Side-chain changes in a nanobody modelled against a fungal lectin domain

The target is a ricin B lectin domain-containing protein from the fungus Candolleomyces, and the sequence used may represent only one domain of it.

Target sequence: MALVVGKKIITNVQHFNRVADLEGSAVNAPIIGFKRHGQANQIFNFEPTENTQVKISIRVGNQDVYVASVDPSAGAPLRGVDGGVFSLYTVHQRPGEVFKISIESGGRDLFWTLENDAEKTRVTLQPENGGANQLWAPEAV

The site combines strand residues Thr11, Glu97, Val98 and Ala137 with loop residues Val13, Gln14, Phe16, Asn17, Arg36, Pro95, Gly96, Ala132 and Leu135. The binder is a nanobody of 113 residues, numbered sequentially along the chain and not by an antibody scheme.

Starting design: EVQLVESGGGVVQPGGSLRLSCVASRIDISFYIMAWYRQTPGNQRDWLATITRTGFTAYADSVKGRFTVSRDNAKNTVYLQMNSLRPEDTALYYCRDNRHDYWGQGTLVTVSS

The predicted pose of the binder on its target:
């Protein structure tokens, strides 16, 4: 099992002109799909934990914010939050280093999903759909 | 300026095959994710297939099992092998890289009996 570890820019495989992005590099902002520019708000640090799950952080100024979903449900947004709050994610690696990212809620897995390629479309949690809009291709930073 | 030139389109009967080519210039495609799209008149462009830098491929449900995307980085070229063509595959076909906001002229595929 290869863990996704370290700093990545992650591109949606279906909406391949969009990367995951903390909107406006702001605390409590949603994670969106945005054009790649490579600045800090597009660099997601995958931090392993003891449970083979990861915490995912983004640098905002002199602090790290963590991607969290407080009450995850279908359609829920992801946000970069401060104060030591985080969610634990499972990374499902596929051949060619492509992966899906999930969180468990109510006995079900919900996946990071980008529904379309409109600029600033929010990345949301959705049930597995078998589609490439839940696949992410990493670029090491 | 970046250019992507699509070719290989034509008229073919249902059940036939075509291979499309996308030749790039002024970029090195080995650094980019590449994708194919198609467009019918009056509609937005539909995503068909993506091929990552490492060769992972993904397909829209409408073409899965019939179309195959591939890349030849030495020739700076992406291909779309289209098999078992149907009348609904009639469209203008485009390729793209994931970093540049550029659309070429496309290559026309017509599937009719």

All structures and outcomes here are computed predictions that no measurement has verified. Each step alters the best design so far, called the incumbent, and is compared with it.

The first step is I33L, in CDR1, where the binder's Ile33 rests against the target's Thr11 and Phe16. Following I33L, the target is predicted to be bound better than by the starting design, and the variant becomes the incumbent. Leu33 keeps the contact with Phe16 but leaves Thr11. Elsewhere in the binder, Thr50 now reaches Phe16 and Asn98 hydrogen-bonds to its backbone, so moving the side-chain branch may let the surrounding residues settle more closely.

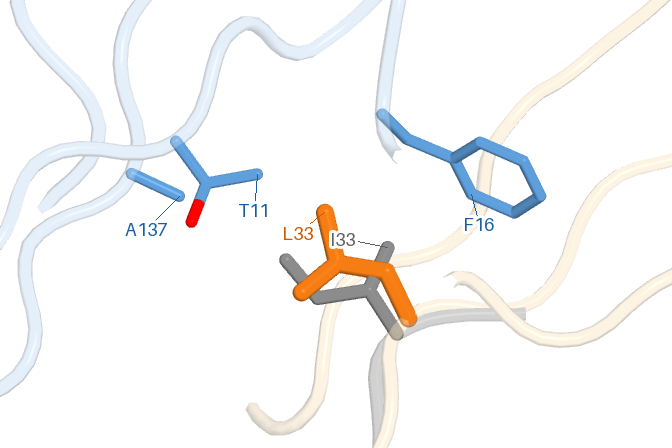
I33L beside target Thr11, Phe16 and Ala137, with the old side chain gray, the new one orange and the target's residues blue. Only one of the repeated predictions is pictured each time, with dashes for its possible hydrogen bonds; only those that persist from model to model count as bonds in the text.

The next step is T54I+R96Y. Thr54, in CDR2, lies against the target's Gly96 and hydrogen-bonds to its backbone, while Arg96, in CDR3, leans on target Phe16. The variant behaves in the model as a severely compromised binder. No reliable complex emerges. Isoleucine lacks threonine's hydroxyl and tyrosine replaces a flexible chain with a rigid ring, so either could be responsible.

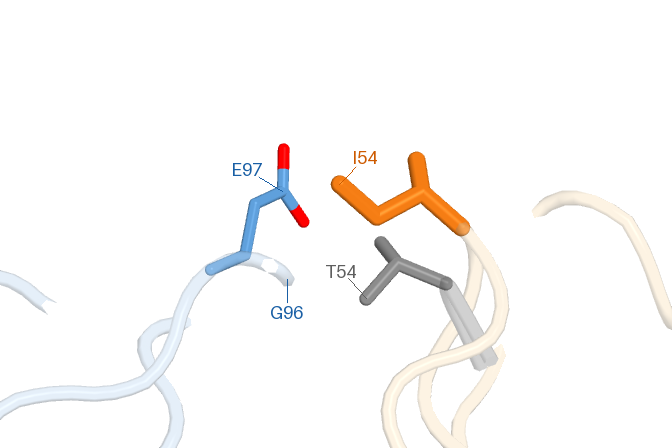
T54I with target Gly96 and Glu97.

A35S changes a CDR1 alanine whose methyl group meets target Phe16. Set against the incumbent, this variant is predicted to be a far weaker binder. The model cannot place it with confidence. Serine adds only a hydroxyl, which suggests that there is little room beside the aromatic ring, or no partner for a buried polar group.

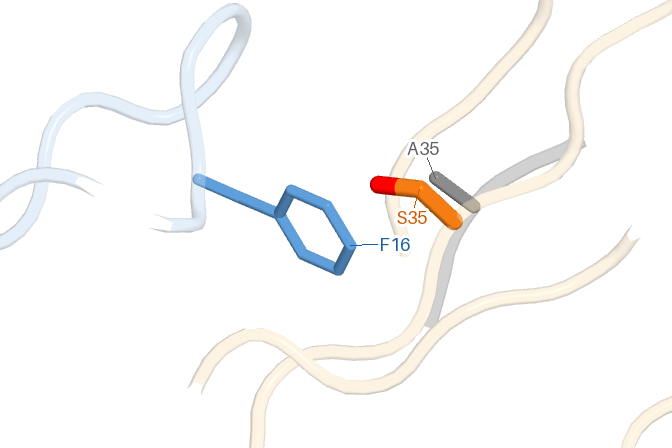
A35S with target Phe16.

A35V+T52M alters the same alanine against Phe16, together with CDR2's Thr52, which only grazes target Val98 and Ala137. With both changes in place, the binder is expected to hold the target much more loosely. It has no dependable docked position. Valine is nonpolar, so crowding could be the trouble at position 35, although the longer methionine may also be at fault.

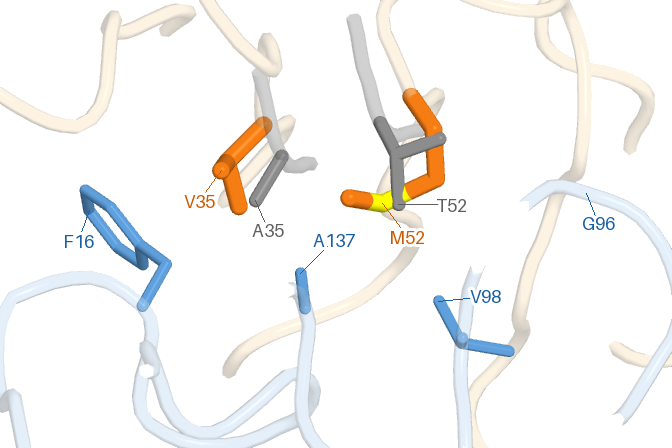
T52M and A35V with target Phe16, Gly96, Val98 and Ala137.

L33I+H100L restores isoleucine where Leu33 touches target Phe16 and replaces CDR3's His100, which has no steady contact with the target. In the prediction, the pair appears to compromise binding severely. The arrangement of the complex becomes uncertain. Since the starting design docks with Ile33, suspicion falls on Leu100, perhaps through an effect on loop shape, but that change is not tested alone.

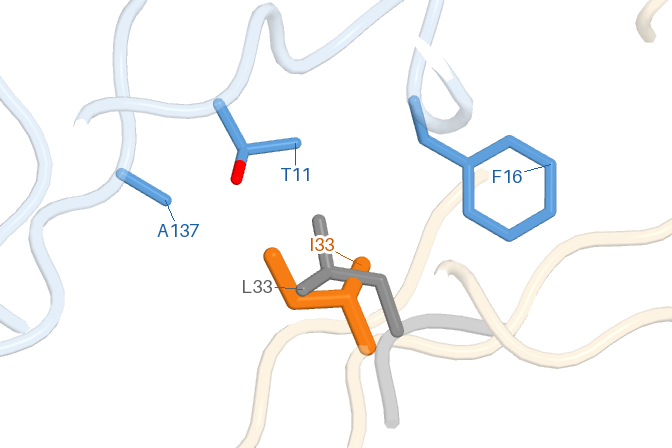
L33I with target Thr11, Phe16 and Ala137.

R96K exchanges the arginine lying on target Phe16 for another positive residue. Following this change, the target is predicted to be bound less well than by the incumbent. Lys96 still touches Phe16, so charge and contact alone seem insufficient. Arginine's flat guanidinium group may suit the ring better than lysine's compact amine.

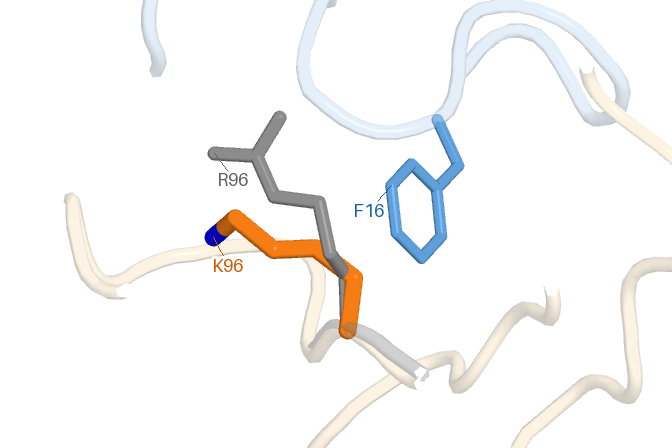
R96K with target Phe16.

R53K+R96V replaces that same arginine and CDR2's Arg53, which hydrogen-bonds to the backbone of target Pro138. The variant behaves as a compromised binder in the model. Lys53 loses the bond and merely brushes target Glu139, while Val96 stays on Phe16. The CDR3 contacts shift: His100 meets Phe16 and lies against target Asn17 with a hydrogen bond, but Asn98 loses its backbone bond and Arg99 leaves target Arg36. The new contacts apparently fail to repay the losses, and the cost cannot be assigned to either change.

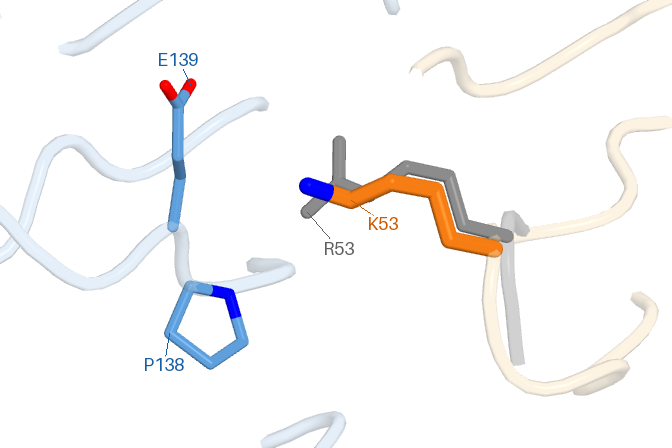
R53K with target Pro138 and Glu139.

T54K replaces the threonine that sits on target Gly96 and bonds to its backbone. Compared with the incumbent, this variant is a weaker binder by prediction. Lys54 lies along target Gly96 and Glu97, and the binder's Phe56 also reaches Gly96, but the hydrogen bond is gone. A short, well-placed hydroxyl seems worth more here than extra contact, even a lysine next to a glutamate.

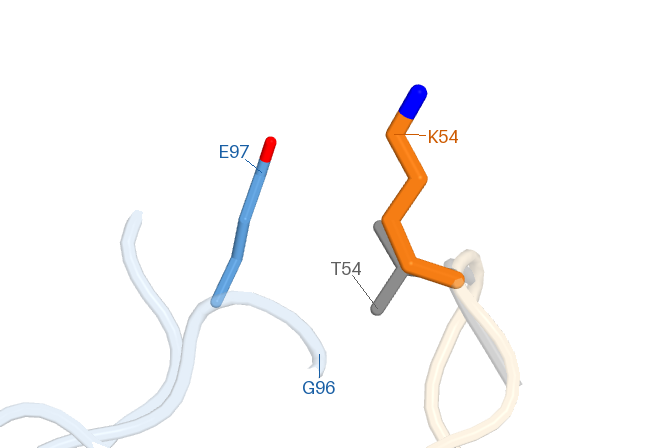
T54K with target Gly96 and Glu97.

T54M+A58N changes Thr54, with its bond to Gly96, and CDR2's Ala58, which lightly touches target Val13, Ala132 and Leu135. Once these changes are made, the modelled binder holds the target far more loosely. No convincing complex forms. Methionine cannot supply the hydroxyl, and asparagine brings a larger, polar group to a nonpolar patch, so both are plausible causes.

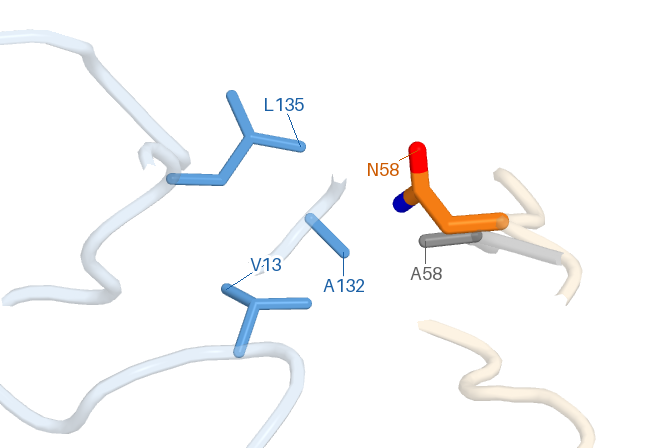
A58N with target Val13, Ala132 and Leu135.

R96F puts an aromatic ring in place of the arginine against target Phe16. According to the model, it appears to compromise binding greatly. The binder finds no well-defined position. Although two phenyl rings can stack favorably, this position may require arginine's combination of reach, flexibility and a flat charged tip, which lysine, valine and tyrosine also lack.

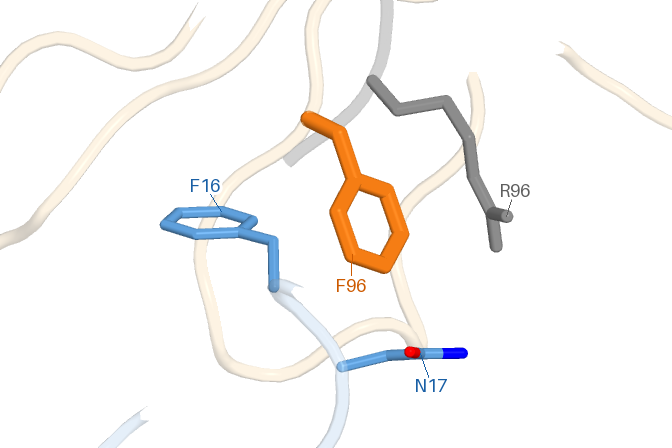
R96F with target Phe16 and Asn17.

A35G removes the methyl group that contacts target Phe16. Following A35G, the target is expected to be bound better, and the variant becomes the incumbent, retaining Leu33. Gly35 hardly touches the ring. The likely gain is space: even alanine may slightly obstruct Phe16, which would fit the results with serine and valine.

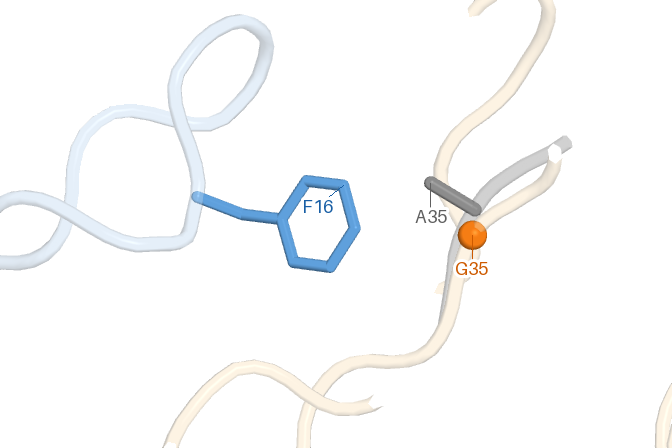
A35G with target Phe16.

R99H changes a CDR3 arginine that lies against target Arg36, bringing like charges close together. The variant behaves in the model as a binder about equivalent to the incumbent, and is not carried forward. His99 makes only slight contact with Arg36. Relief of repulsion may offset the lost packing, or the position may simply matter little.

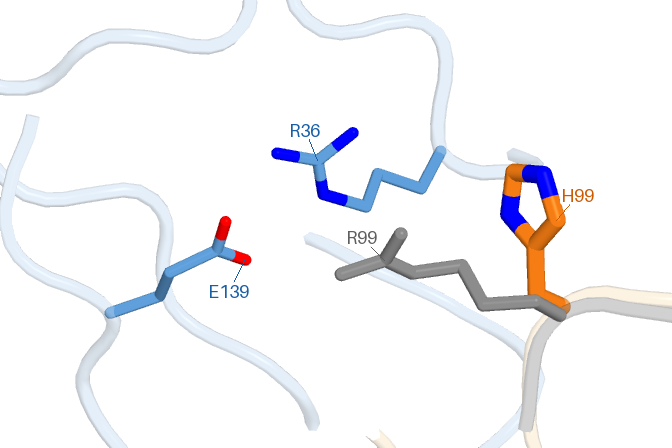
R99H with target Arg36 and Glu139.

G35R introduces a long, charged side chain where glycine scarcely meets target Phe16. Set against the incumbent, the variant is predicted to be a much weaker binder. It yields no trustworthy complex. Arginine probably occupies the space that Phe16 needs, in keeping with the other changes at this position.

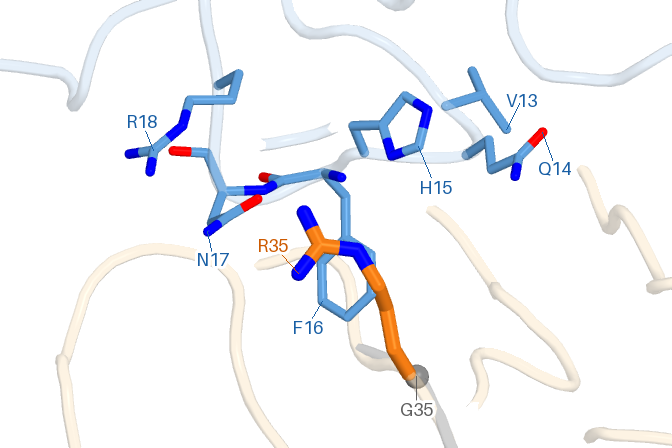
G35R, laid onto the earlier design's pose, with target Val13, Gln14, His15, Phe16, Asn17 and Arg18.

L33I+R53D replaces Leu33, which in the current incumbent touches both target Thr11 and Phe16, and Arg53, which bonds to the backbone of target Pro138. With this pair in place, the binder is predicted to hold the target more tightly, and the variant becomes the incumbent. Ile33 keeps both contacts, while Asp53 has no lasting contact with the target. The bond to Pro138 thus seems dispensable, but the contacts do not explain the gain, and neither change can be credited alone.

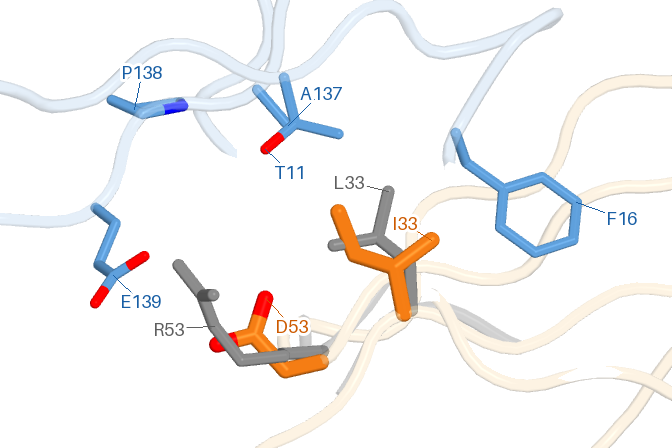
L33I and R53D with target Thr11, Phe16, Ala137, Pro138 and Glu139.

G35N+F56Y alters the glycine at the edge of target Phe16 and CDR2's Phe56, which nestles against target Val98 and Leu135. The computed effect is a large loss of binding, and the incumbent stays. The model offers no secure placement. Asparagine could crowd Phe16, as other enlargements seem to, although tyrosine's hydroxyl may also sit poorly on a nonpolar surface.

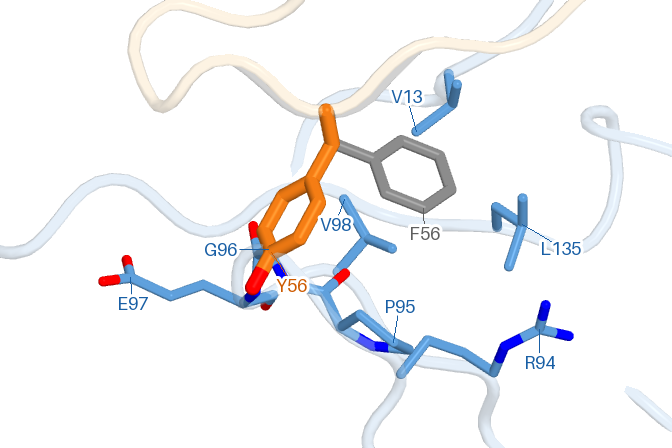
F56Y, laid onto the earlier design's pose, with target Val13, Arg94, Pro95, Gly96, Glu97, Val98 and Leu135.

The best design overall is the starting nanobody with A35G+R53D, position 33 having returned to isoleucine. It is predicted to bind far better than the start, with a confidently modelled interface.

Final design: EVQLVESGGGVVQPGGSLRLSCVASRIDISFYIMGWYRQTPGNQRDWLATITDTGFTAYADSVKGRFTVSRDNAKNTVYLQMNSLRPEDTALYYCRDNRHDYWGQGTLVTVSS

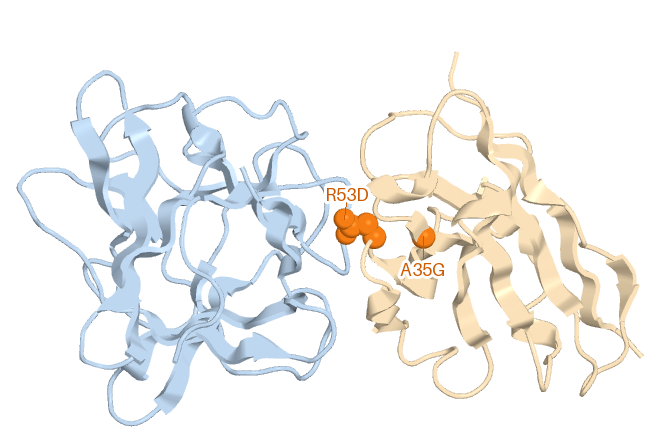
The final complex, with the target pale blue, the binder pale orange and the side chains that differ from the start as orange spheres.

The predictions favor a binder that encloses the target's Phe16 without crowding it. The binder's Ile33, Thr50, Arg96 and Asn98, with framework residues Tyr37 and Trp47, surround this ring. Position 35 does best as glycine, position 33 accepts isoleucine or leucine, and position 96 prefers arginine to every alternative tried. Around this center, Thr50 and Thr54 offer small hydroxyl-bearing side chains to the target backbone at Val13 and Gly96, Trp47 covers target Gln14 and Ala132, and Phe56 gives a nonpolar face to target Val98 and Leu135. Position 53 need not touch the target, and position 99 tolerates arginine or histidine. The changes to avoid are added bulk or polarity at 35, replacement of Arg96 and loss of the hydroxyl at 54. Met52, Tyr56, Asn58 and Leu100 remain suspect, but each was tried only alongside another change.